# Fitting an antibody to a charged patch on VapC

This site on the bacterial ribonuclease VapC posed a mixed chemical problem. Acidic residues and arginines lay close together, alongside prolines and nonpolar helix surfaces, so a binder had to accommodate both signs of charge while covering hydrophobic patches.

Target sequence: MTAFVLDASVTAAWLLPDEASEHTRRLYALIRRDEVDPQAPNLWQWECANIIANGVRRGRIPTSSVEGLWSVLEAVRHRVELHELAPAQHKASLAVALDAGLSAYDAGYMWLARSLNLPLLTFDRRLSEAAPACGVRLLDIASL

Starting antibody Fv: VH: QVQLQESGPGLVKPSETLSLTCTVSGFIVDDYDLHWVRQAPGKGLEWLGVIGAFGITFYNTPFTSRLTISVDTSKNQFSLKLSSVTAADTAVYYCARADDRGIQHWGQGTLVTVSS VL: EIVLTQSPDFQSVTPKEKVTITCRASQSVDDELHWYQQKPDQSPKLLIKHASESVSGIPSRFSGSGSGTDFTLTINSLEAEDAATYYCQQSFMMPHTFGQGTKLEIK

Structure prediction before any mutation:
Amino acid sequence: MTAFVLDASVTAAWLLPDEASEHTRRLYALIRRDEVDPQAPNLWQWECANIIANGVRRGRIPTSSVEGLWSVLEAVRHRVELHELAPAQHKASLAVALDAGLSAYDAGYMWLARSLNLPLLTFDRRLSEAAPACGVRLLDIASL
Amino acid sequence: QVQLQESGPGLVKPSETLSLTCTVSGFIVDDYDLHWVRQAPGKGLEWLGVIGAFGITFYNTPFTSRLTISVDTSKNQFSLKLSSVTAADTAVYYCARADDRGIQHWGQGTLVTVSS
Amino acid sequence: EIVLTQSPDFQSVTPKEKVTITCRASQSVDDELHWYQQKPDQSPKLLIKHASESVSGIPSRFSGSGSGTDFTLTINSLEAEDAATYYCQQSFMMPHTFGQGTKLEIK
Repeated sequence: MTAFVLDASVTAAWLLPDEASEHTRRLYALIRRDEVDPQAPNLWQWECANIIANGVRRGRIPTSSVEGLWSVLEAVRHRVELHELAPAQHKASLAVALDAGLSAYDAGYMWLARSLNLPLLTFDRRLSEAAPACGVRLLDIASL
Repeated sequence: QVQLQESGPGLVKPSETLSLTCTVSGFIVDDYDLHWVRQAPGKGLEWLGVIGAFGITFYNTPFTSRLTISVDTSKNQFSLKLSSVTAADTAVYYCARADDRGIQHWGQGTLVTVSS
Repeated sequence: EIVLTQSPDFQSVTPKEKVTITCRASQSVDDELHWYQQKPDQSPKLLIKHASESVSGIPSRFSGSGSGTDFTLTINSLEAEDAATYYCQQSFMMPHTFGQGTKLEIK
């Protein structure tokens, strides 16, 4: 069973129009069936809600779609193992942010991947470009 | 490889429902967001709506009360129904698939004429 | 909704010349602006995506530039086969919208 850290940018492909592909649909099915082991910081839940909220504010998502999109997310949410970081771990993730030139939010994913010794699955270019220097492997979604 | 093909009646009477089917090959209809676009004779392109990979739809504002886009996964098809048509709905209708937001794959288009 | 205004509506052009078509958005669309070519009785064909990104199989004489509200499609040595109608389209916001089109004809 493949384990990895799941970045919210990958989740956006389930929630935003014109971002779906065979690979992102397959990932969703694998998670729903417990055939992969996705990990994320607790922040991931907030980022998923914010993807929907920003989609509505920008006019990319109609308000009438919000309930359906929430149901899509809820069908897999409990299968993502969420990590609550202690204050010392938050401070360690800040060091990652400063060293890698990342936002604190992005650094949390990088720090978690390094701490668990797991690859990072992301569509965010800043994260993917920074991962090698942080000692974090990247997971290719097509390999799943 | 990736192909889309529209089918349906070429003539529809005013006030009736225009109904088209897009048959796709080279991909599974559930895996992508799928669009309908039309073009009135001698006019520009008009975006009608999209159905998302989870069946969630968005319709262009003038069509919200008349347009239905749906998917039939067993036949690998998606469809368009436009109710209460008038002569203004005469157009070539395209089904399409976007890749990374650009509309890379288009059907051949089918002319639908609304006439008594 | 985002209105896209193309300029010019029509242009008669000579082969080998550089041709420029502009698209102005009524509000920022970041780089979510795409260009299509449509020849008579054919489906549209994607030329440029995300304002400036090349599309596989499209001749290199086609290029795009711009971001935000002002975008340009450039044809750097017009060929006779480039006679067509050109459309910009934004995917930034629902509903997606197209420009009114620019028709190029050969002199």

All structures and binding effects here were computed, not measured in a laboratory. Numbering is sequential along each chain, and binder residues are marked heavy or light. Each variant was built on and compared with the baseline, meaning the best design up to that point.

## CDR-L3 and the heavy-chain loops

With light M94V, the complex was predicted to be less stable. The methionine, in CDR-L3, had rested against target P17 and R60 and shared a backbone hydrogen bond with target G59. Valine could not be placed reliably, but a short, beta-branched side chain plausibly lacked the reach for that packing.

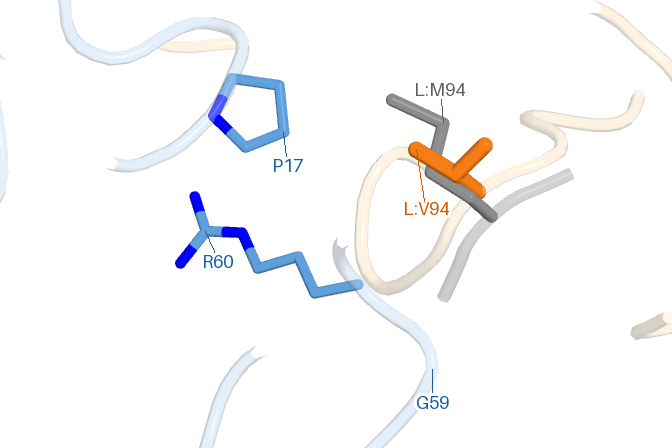
Light M94V near target P17, G59 and R60, with the old side chain in gray, the new one in orange and target residues in blue. Each close-up shows one of several predicted models, with close polar atoms joined by dashes; only those that persist from model to model count as bonds in the text.

For heavy A53Q, the computed verdict was neutral, and alanine stayed. This CDR-H2 residue had touched target R25. Glutamine kept that contact, reached target A20 and hydrogen-bonded to the backbone of target A13. Elsewhere, heavy D31 gained a salt bridge to target R25, while heavy I56 lost target S65. The extra polar contacts brought no net benefit.

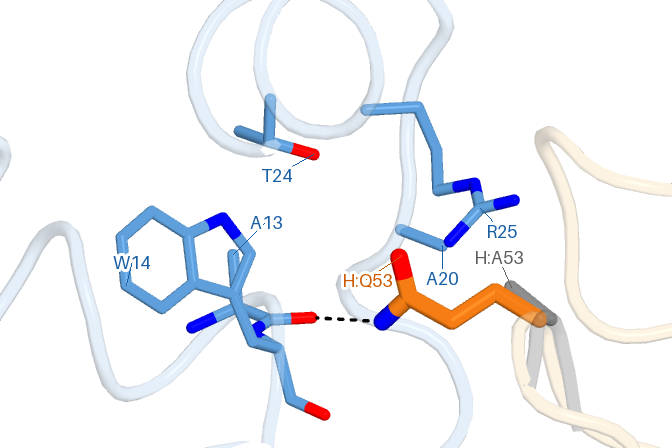
Heavy A53Q with target A13, W14, A20, T24 and R25.

The heavy D30G variant looked like a far worse binder than the baseline in the prediction. This CDR-H1 aspartate had hydrogen-bonded to target R25 through its backbone. Glycine could in principle do the same, so its added flexibility may have unsettled the loop, although the modelled geometry was too uncertain to tell.

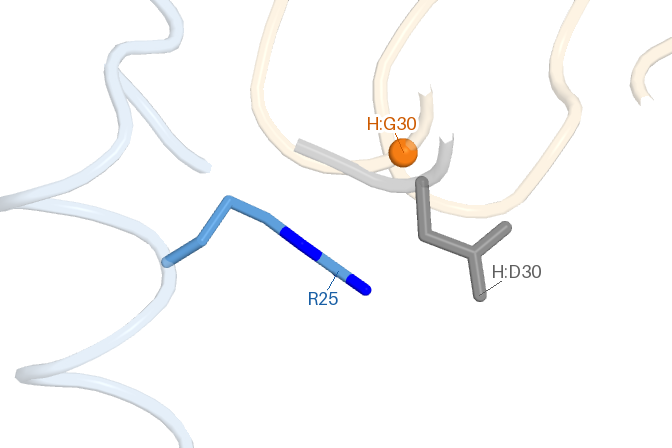
Heavy D30G beside target R25.

When introduced into CDR-H3, heavy D99E improved predicted binding, and it entered the baseline. Neither aspartate nor the longer glutamate made a persistent contact with the target, so the contacts did not explain the gain.

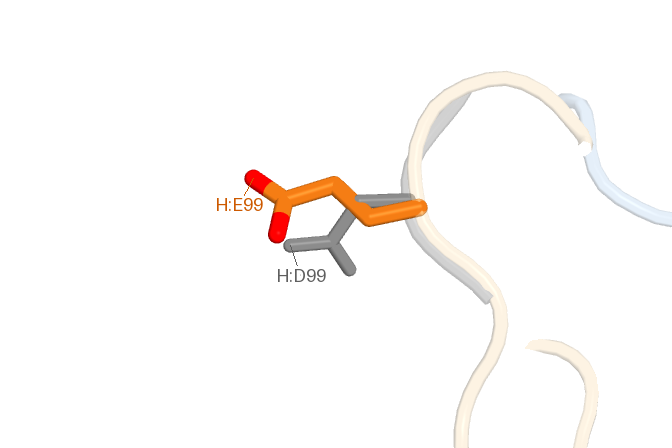
Heavy D99E, with no target residue close enough to be drawn.

## Around the target loop from R58 to P62

With light M93I, the complex was expected to be much less stable. The methionine had lain against target G59, and isoleucine had no dependable placement. Branching near the backbone may have been awkward in this version of CDR-L3.

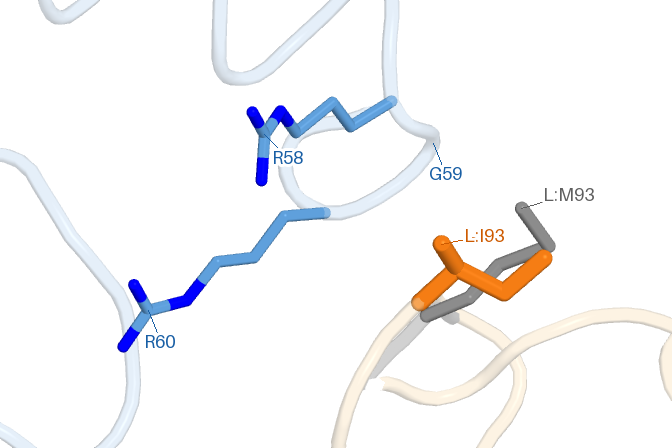
Light M93I with target R58, G59 and R60.

For heavy F58H + light M94A, the computed verdict was a large loss. Heavy F58 had covered target P62, while light M94 had covered target P17 and R60. Neither replacement could be located with confidence. A more polar ring and a much shorter side chain probably offered the prolines less nonpolar surface, but the two effects were not separated.

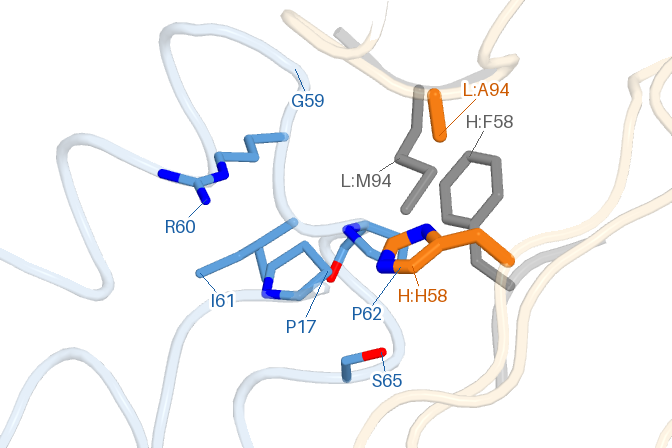
Heavy F58H + light M94A laid onto the earlier design's pose, with target P17, G59, R60 and P62 among the residues drawn.

The light F92E variant looked like a better binder in the model and was carried forward. Phenylalanine had leaned on target R58 and hydrogen-bonded to it through the backbone. Glutamate formed a salt bridge instead, and light D30 in CDR-L1 also paired with that arginine. Light M94 picked up target P62, while heavy D33 lost its packing against target P17. Complementing the arginine's charge apparently mattered more than laying a ring against it.

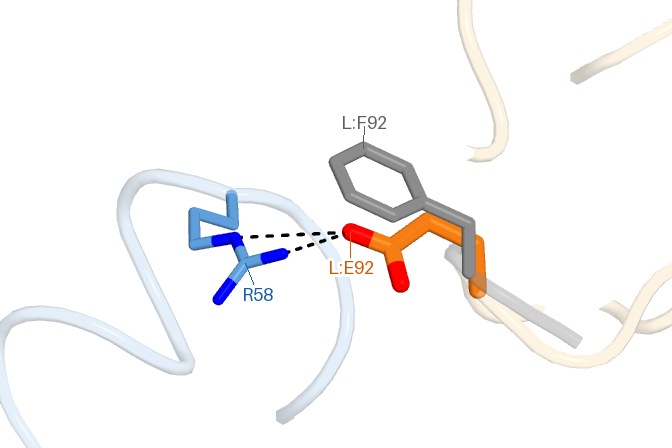
Light F92E beside target R58.

## CDR-H2 alongside CDR-L3

Introduced together, heavy A53Q + light M93Q impaired predicted binding. Where alanine had contacted target R25, heavy Q53 also packed against target W14 and A20 and hydrogen-bonded to the backbones of target A13 and W14. Light Q93 kept the contact with target G59 and added a hydrogen bond to the backbone of target R58. However, heavy D31 lost its backbone bond to target S21. The new bonds may not have repaid the cost of stripping water from the amides, though neither mutation could be blamed alone.

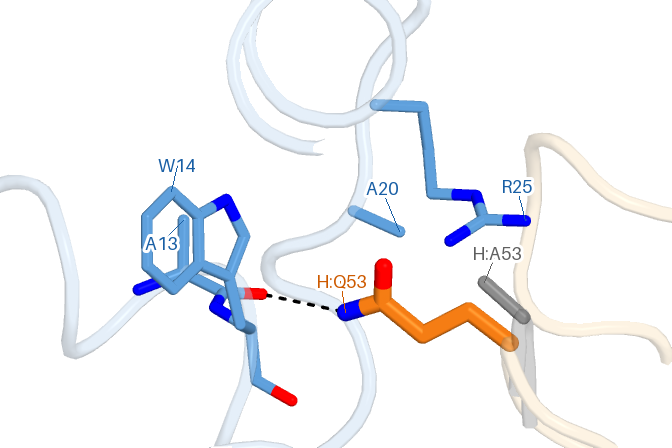
Heavy A53Q with target A13, W14, A20 and R25.

With heavy G52W + light M93I, the complex was predicted to be more stable, and both joined the baseline. Glycine had made no lasting contact, whereas tryptophan spanned target P17, P62 and S65. Light I93 sat against target G59, as methionine had. Heavy D33 gained a salt bridge to target R25, while heavy A53 lost its packing on that arginine and heavy D31 lost its backbone bond to target S21.

Filling empty space with an indole was an attractive explanation, but heavy G52W was never tested alone. Light M93I had fared badly by itself on an earlier baseline, so its cost was either dependent on context or outweighed here.

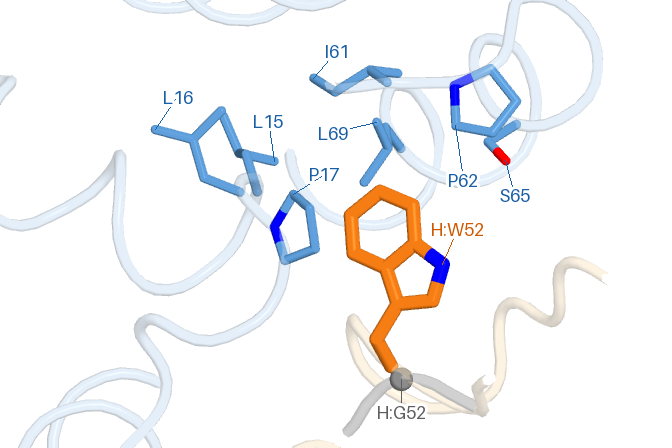
Heavy G52W among target residues including P17, P62, S65 and L69.

For heavy A53Q on this baseline, the computed verdict was a loss. Alanine now only grazed target W14, R25, L69 and V72. Glutamine again bonded to the backbone of target A13, and heavy D31 no longer held its charge near target E22. Both changes sounded favorable, so the contacts left the loss unexplained. Since this mutation had once been neutral, the neighboring tryptophan may have left it less room.

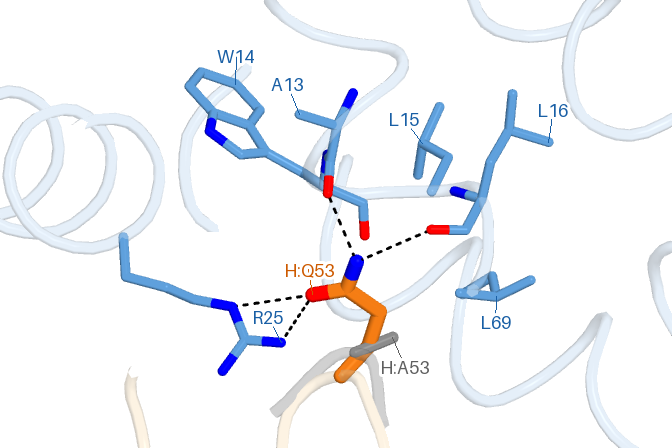
Heavy A53Q with target A13, W14, L15, L16, R25 and L69.

## CDR-H1 and neighboring CDR-H2 positions

The heavy D30E + heavy A53Q variant looked like a worse binder in the prediction. The backbone hydrogen bond from heavy position 30 to target R25 gave way to a glancing contact. Glutamine, like the alanine before it, only brushed the target, here at A13, W14 and R25. Heavy A98 lost its contact with target D18, and the close approach of like charges between heavy D31 and target E22 disappeared. Heavy A53Q alone had already lost on this baseline, so the glutamate's share remained unclear.

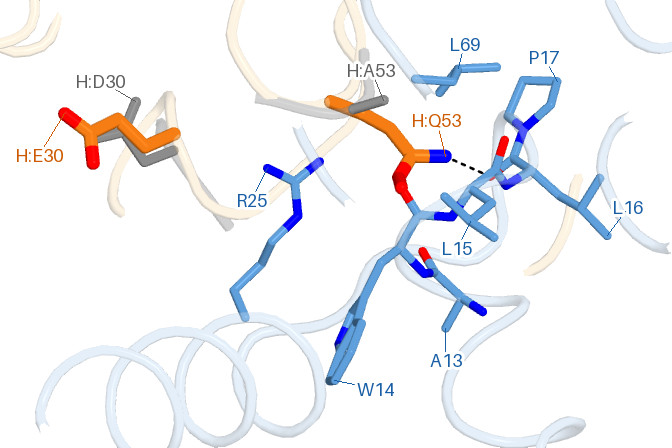
Heavy D30E + heavy A53Q near target residues including A13, W14 and R25.

When introduced into CDR-H1, heavy D33N severely impaired predicted binding. The aspartate had sat near the like charge of target D18, but it had also packed against that residue, hydrogen-bonded to its backbone and formed a salt bridge with target R25. Asparagine bonded to the backbone of target P17 instead. Heavy D31 and Y32 lost their respective contacts with target E22 and S21, although heavy R101 gained one with target D18. Removing an apparent repulsion seemed to have cost a more valuable polar network.

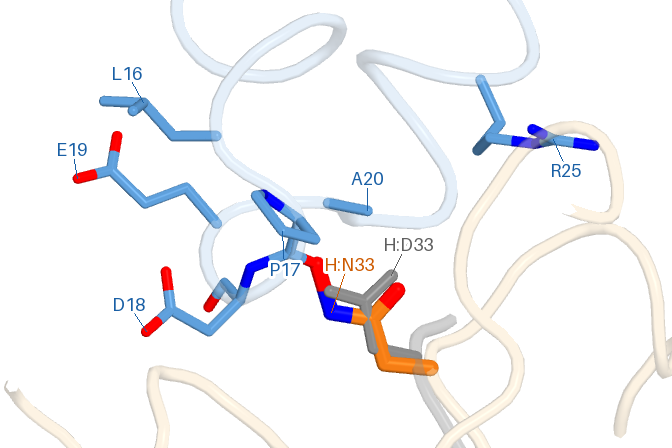
Heavy D33N with target residues including P17, D18 and R25.

With heavy D31L, the complex was expected to be far less stable. Aspartate had touched target E22 despite their shared charge, whereas leucine packed against target E22 and R25. The contacts alone did not account for so large a loss. Possibly a hydrophobic side chain shielded those charged residues from water without offering them a polar partner.

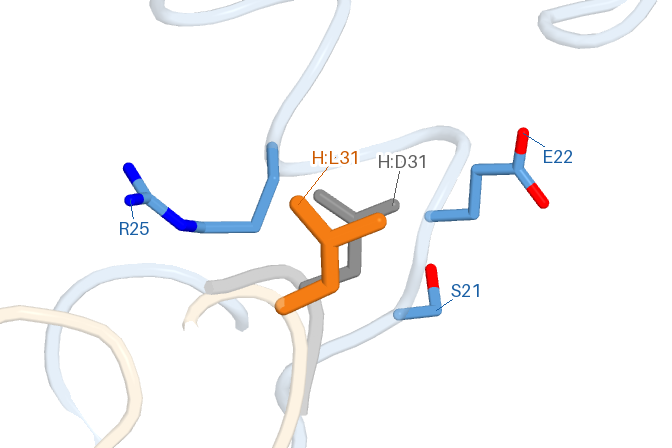
Heavy D31L with target S21, E22 and R25.

For heavy W52F, the computed verdict was a large loss. Tryptophan had bridged target P17, P62 and S65, while phenylalanine yielded no trustworthy arrangement. An aromatic ring was apparently not enough, and the larger indole was probably needed to span the gap.

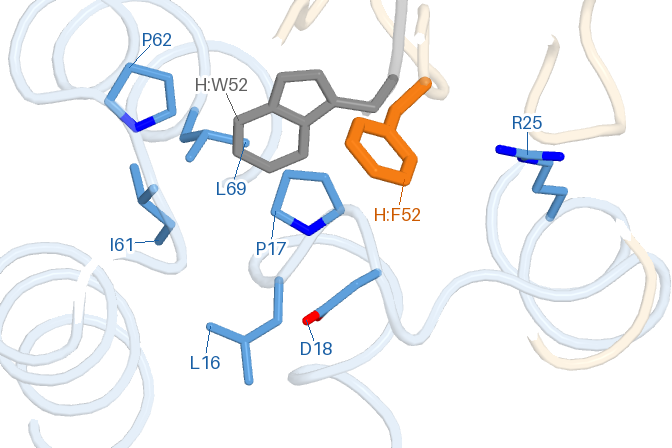
Heavy W52F among target residues including P17, I61, P62 and L69.

## What this surface asked of a binder

The best design overall carried heavy G52W + heavy D99E + light F92E + light M93I. It was predicted to bind far better than the starting antibody, with moderate confidence in the modelled interface.

Final sequence: VH: QVQLQESGPGLVKPSETLSLTCTVSGFIVDDYDLHWVRQAPGKGLEWLGVIWAFGITFYNTPFTSRLTISVDTSKNQFSLKLSSVTAADTAVYYCARAEDRGIQHWGQGTLVTVSS VL: EIVLTQSPDFQSVTPKEKVTITCRASQSVDDELHWYQQKPDQSPKLLIKHASESVSGIPSRFSGSGSGTDFTLTINSLEAEDAATYYCQQSEIMPHTFGQGTKLEIK

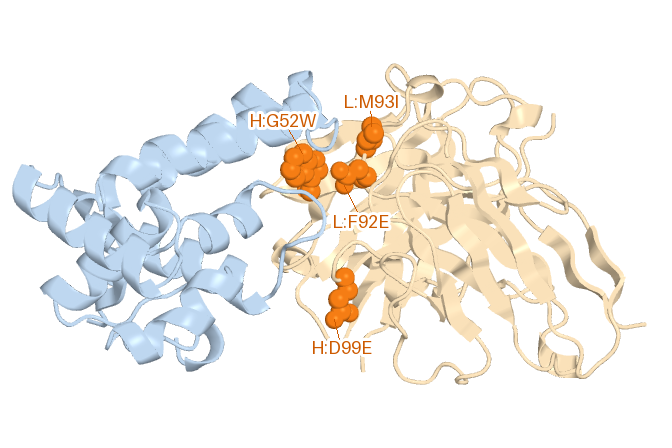
The whole final complex, with the target in pale blue, the binder in pale orange and side chains that differ from the start as orange spheres.

The predictions favored large nonpolar side chains over the target's prolines and helices. Heavy W52 and light M94 both covered target P17 and P62, with heavy F58 also on the latter. Heavy F54 lay against target W14, R25, Y28 and V72, and heavy I56 against target S65, G68 and L69, though neither was varied.

Around that packing, the predictions favored acids: light E92 and D30 paired with target R58, and heavy D30, D31 and D33 retained along the stretch from target D18 to R25. Heavy H35, also unvaried, hydrogen-bonded to target D18. Glutamate was preferred at heavy position 99 for no visible reason, and light I93 was supported only in combination.

The predictions argued against shrinking heavy W52 or light M94, putting glycine at heavy position 30, and replacing heavy A53 with glutamine, whose added hydrogen bonds never produced a gain. They also argued against neutralizing heavy D31 or D33 merely because a target acid lay nearby.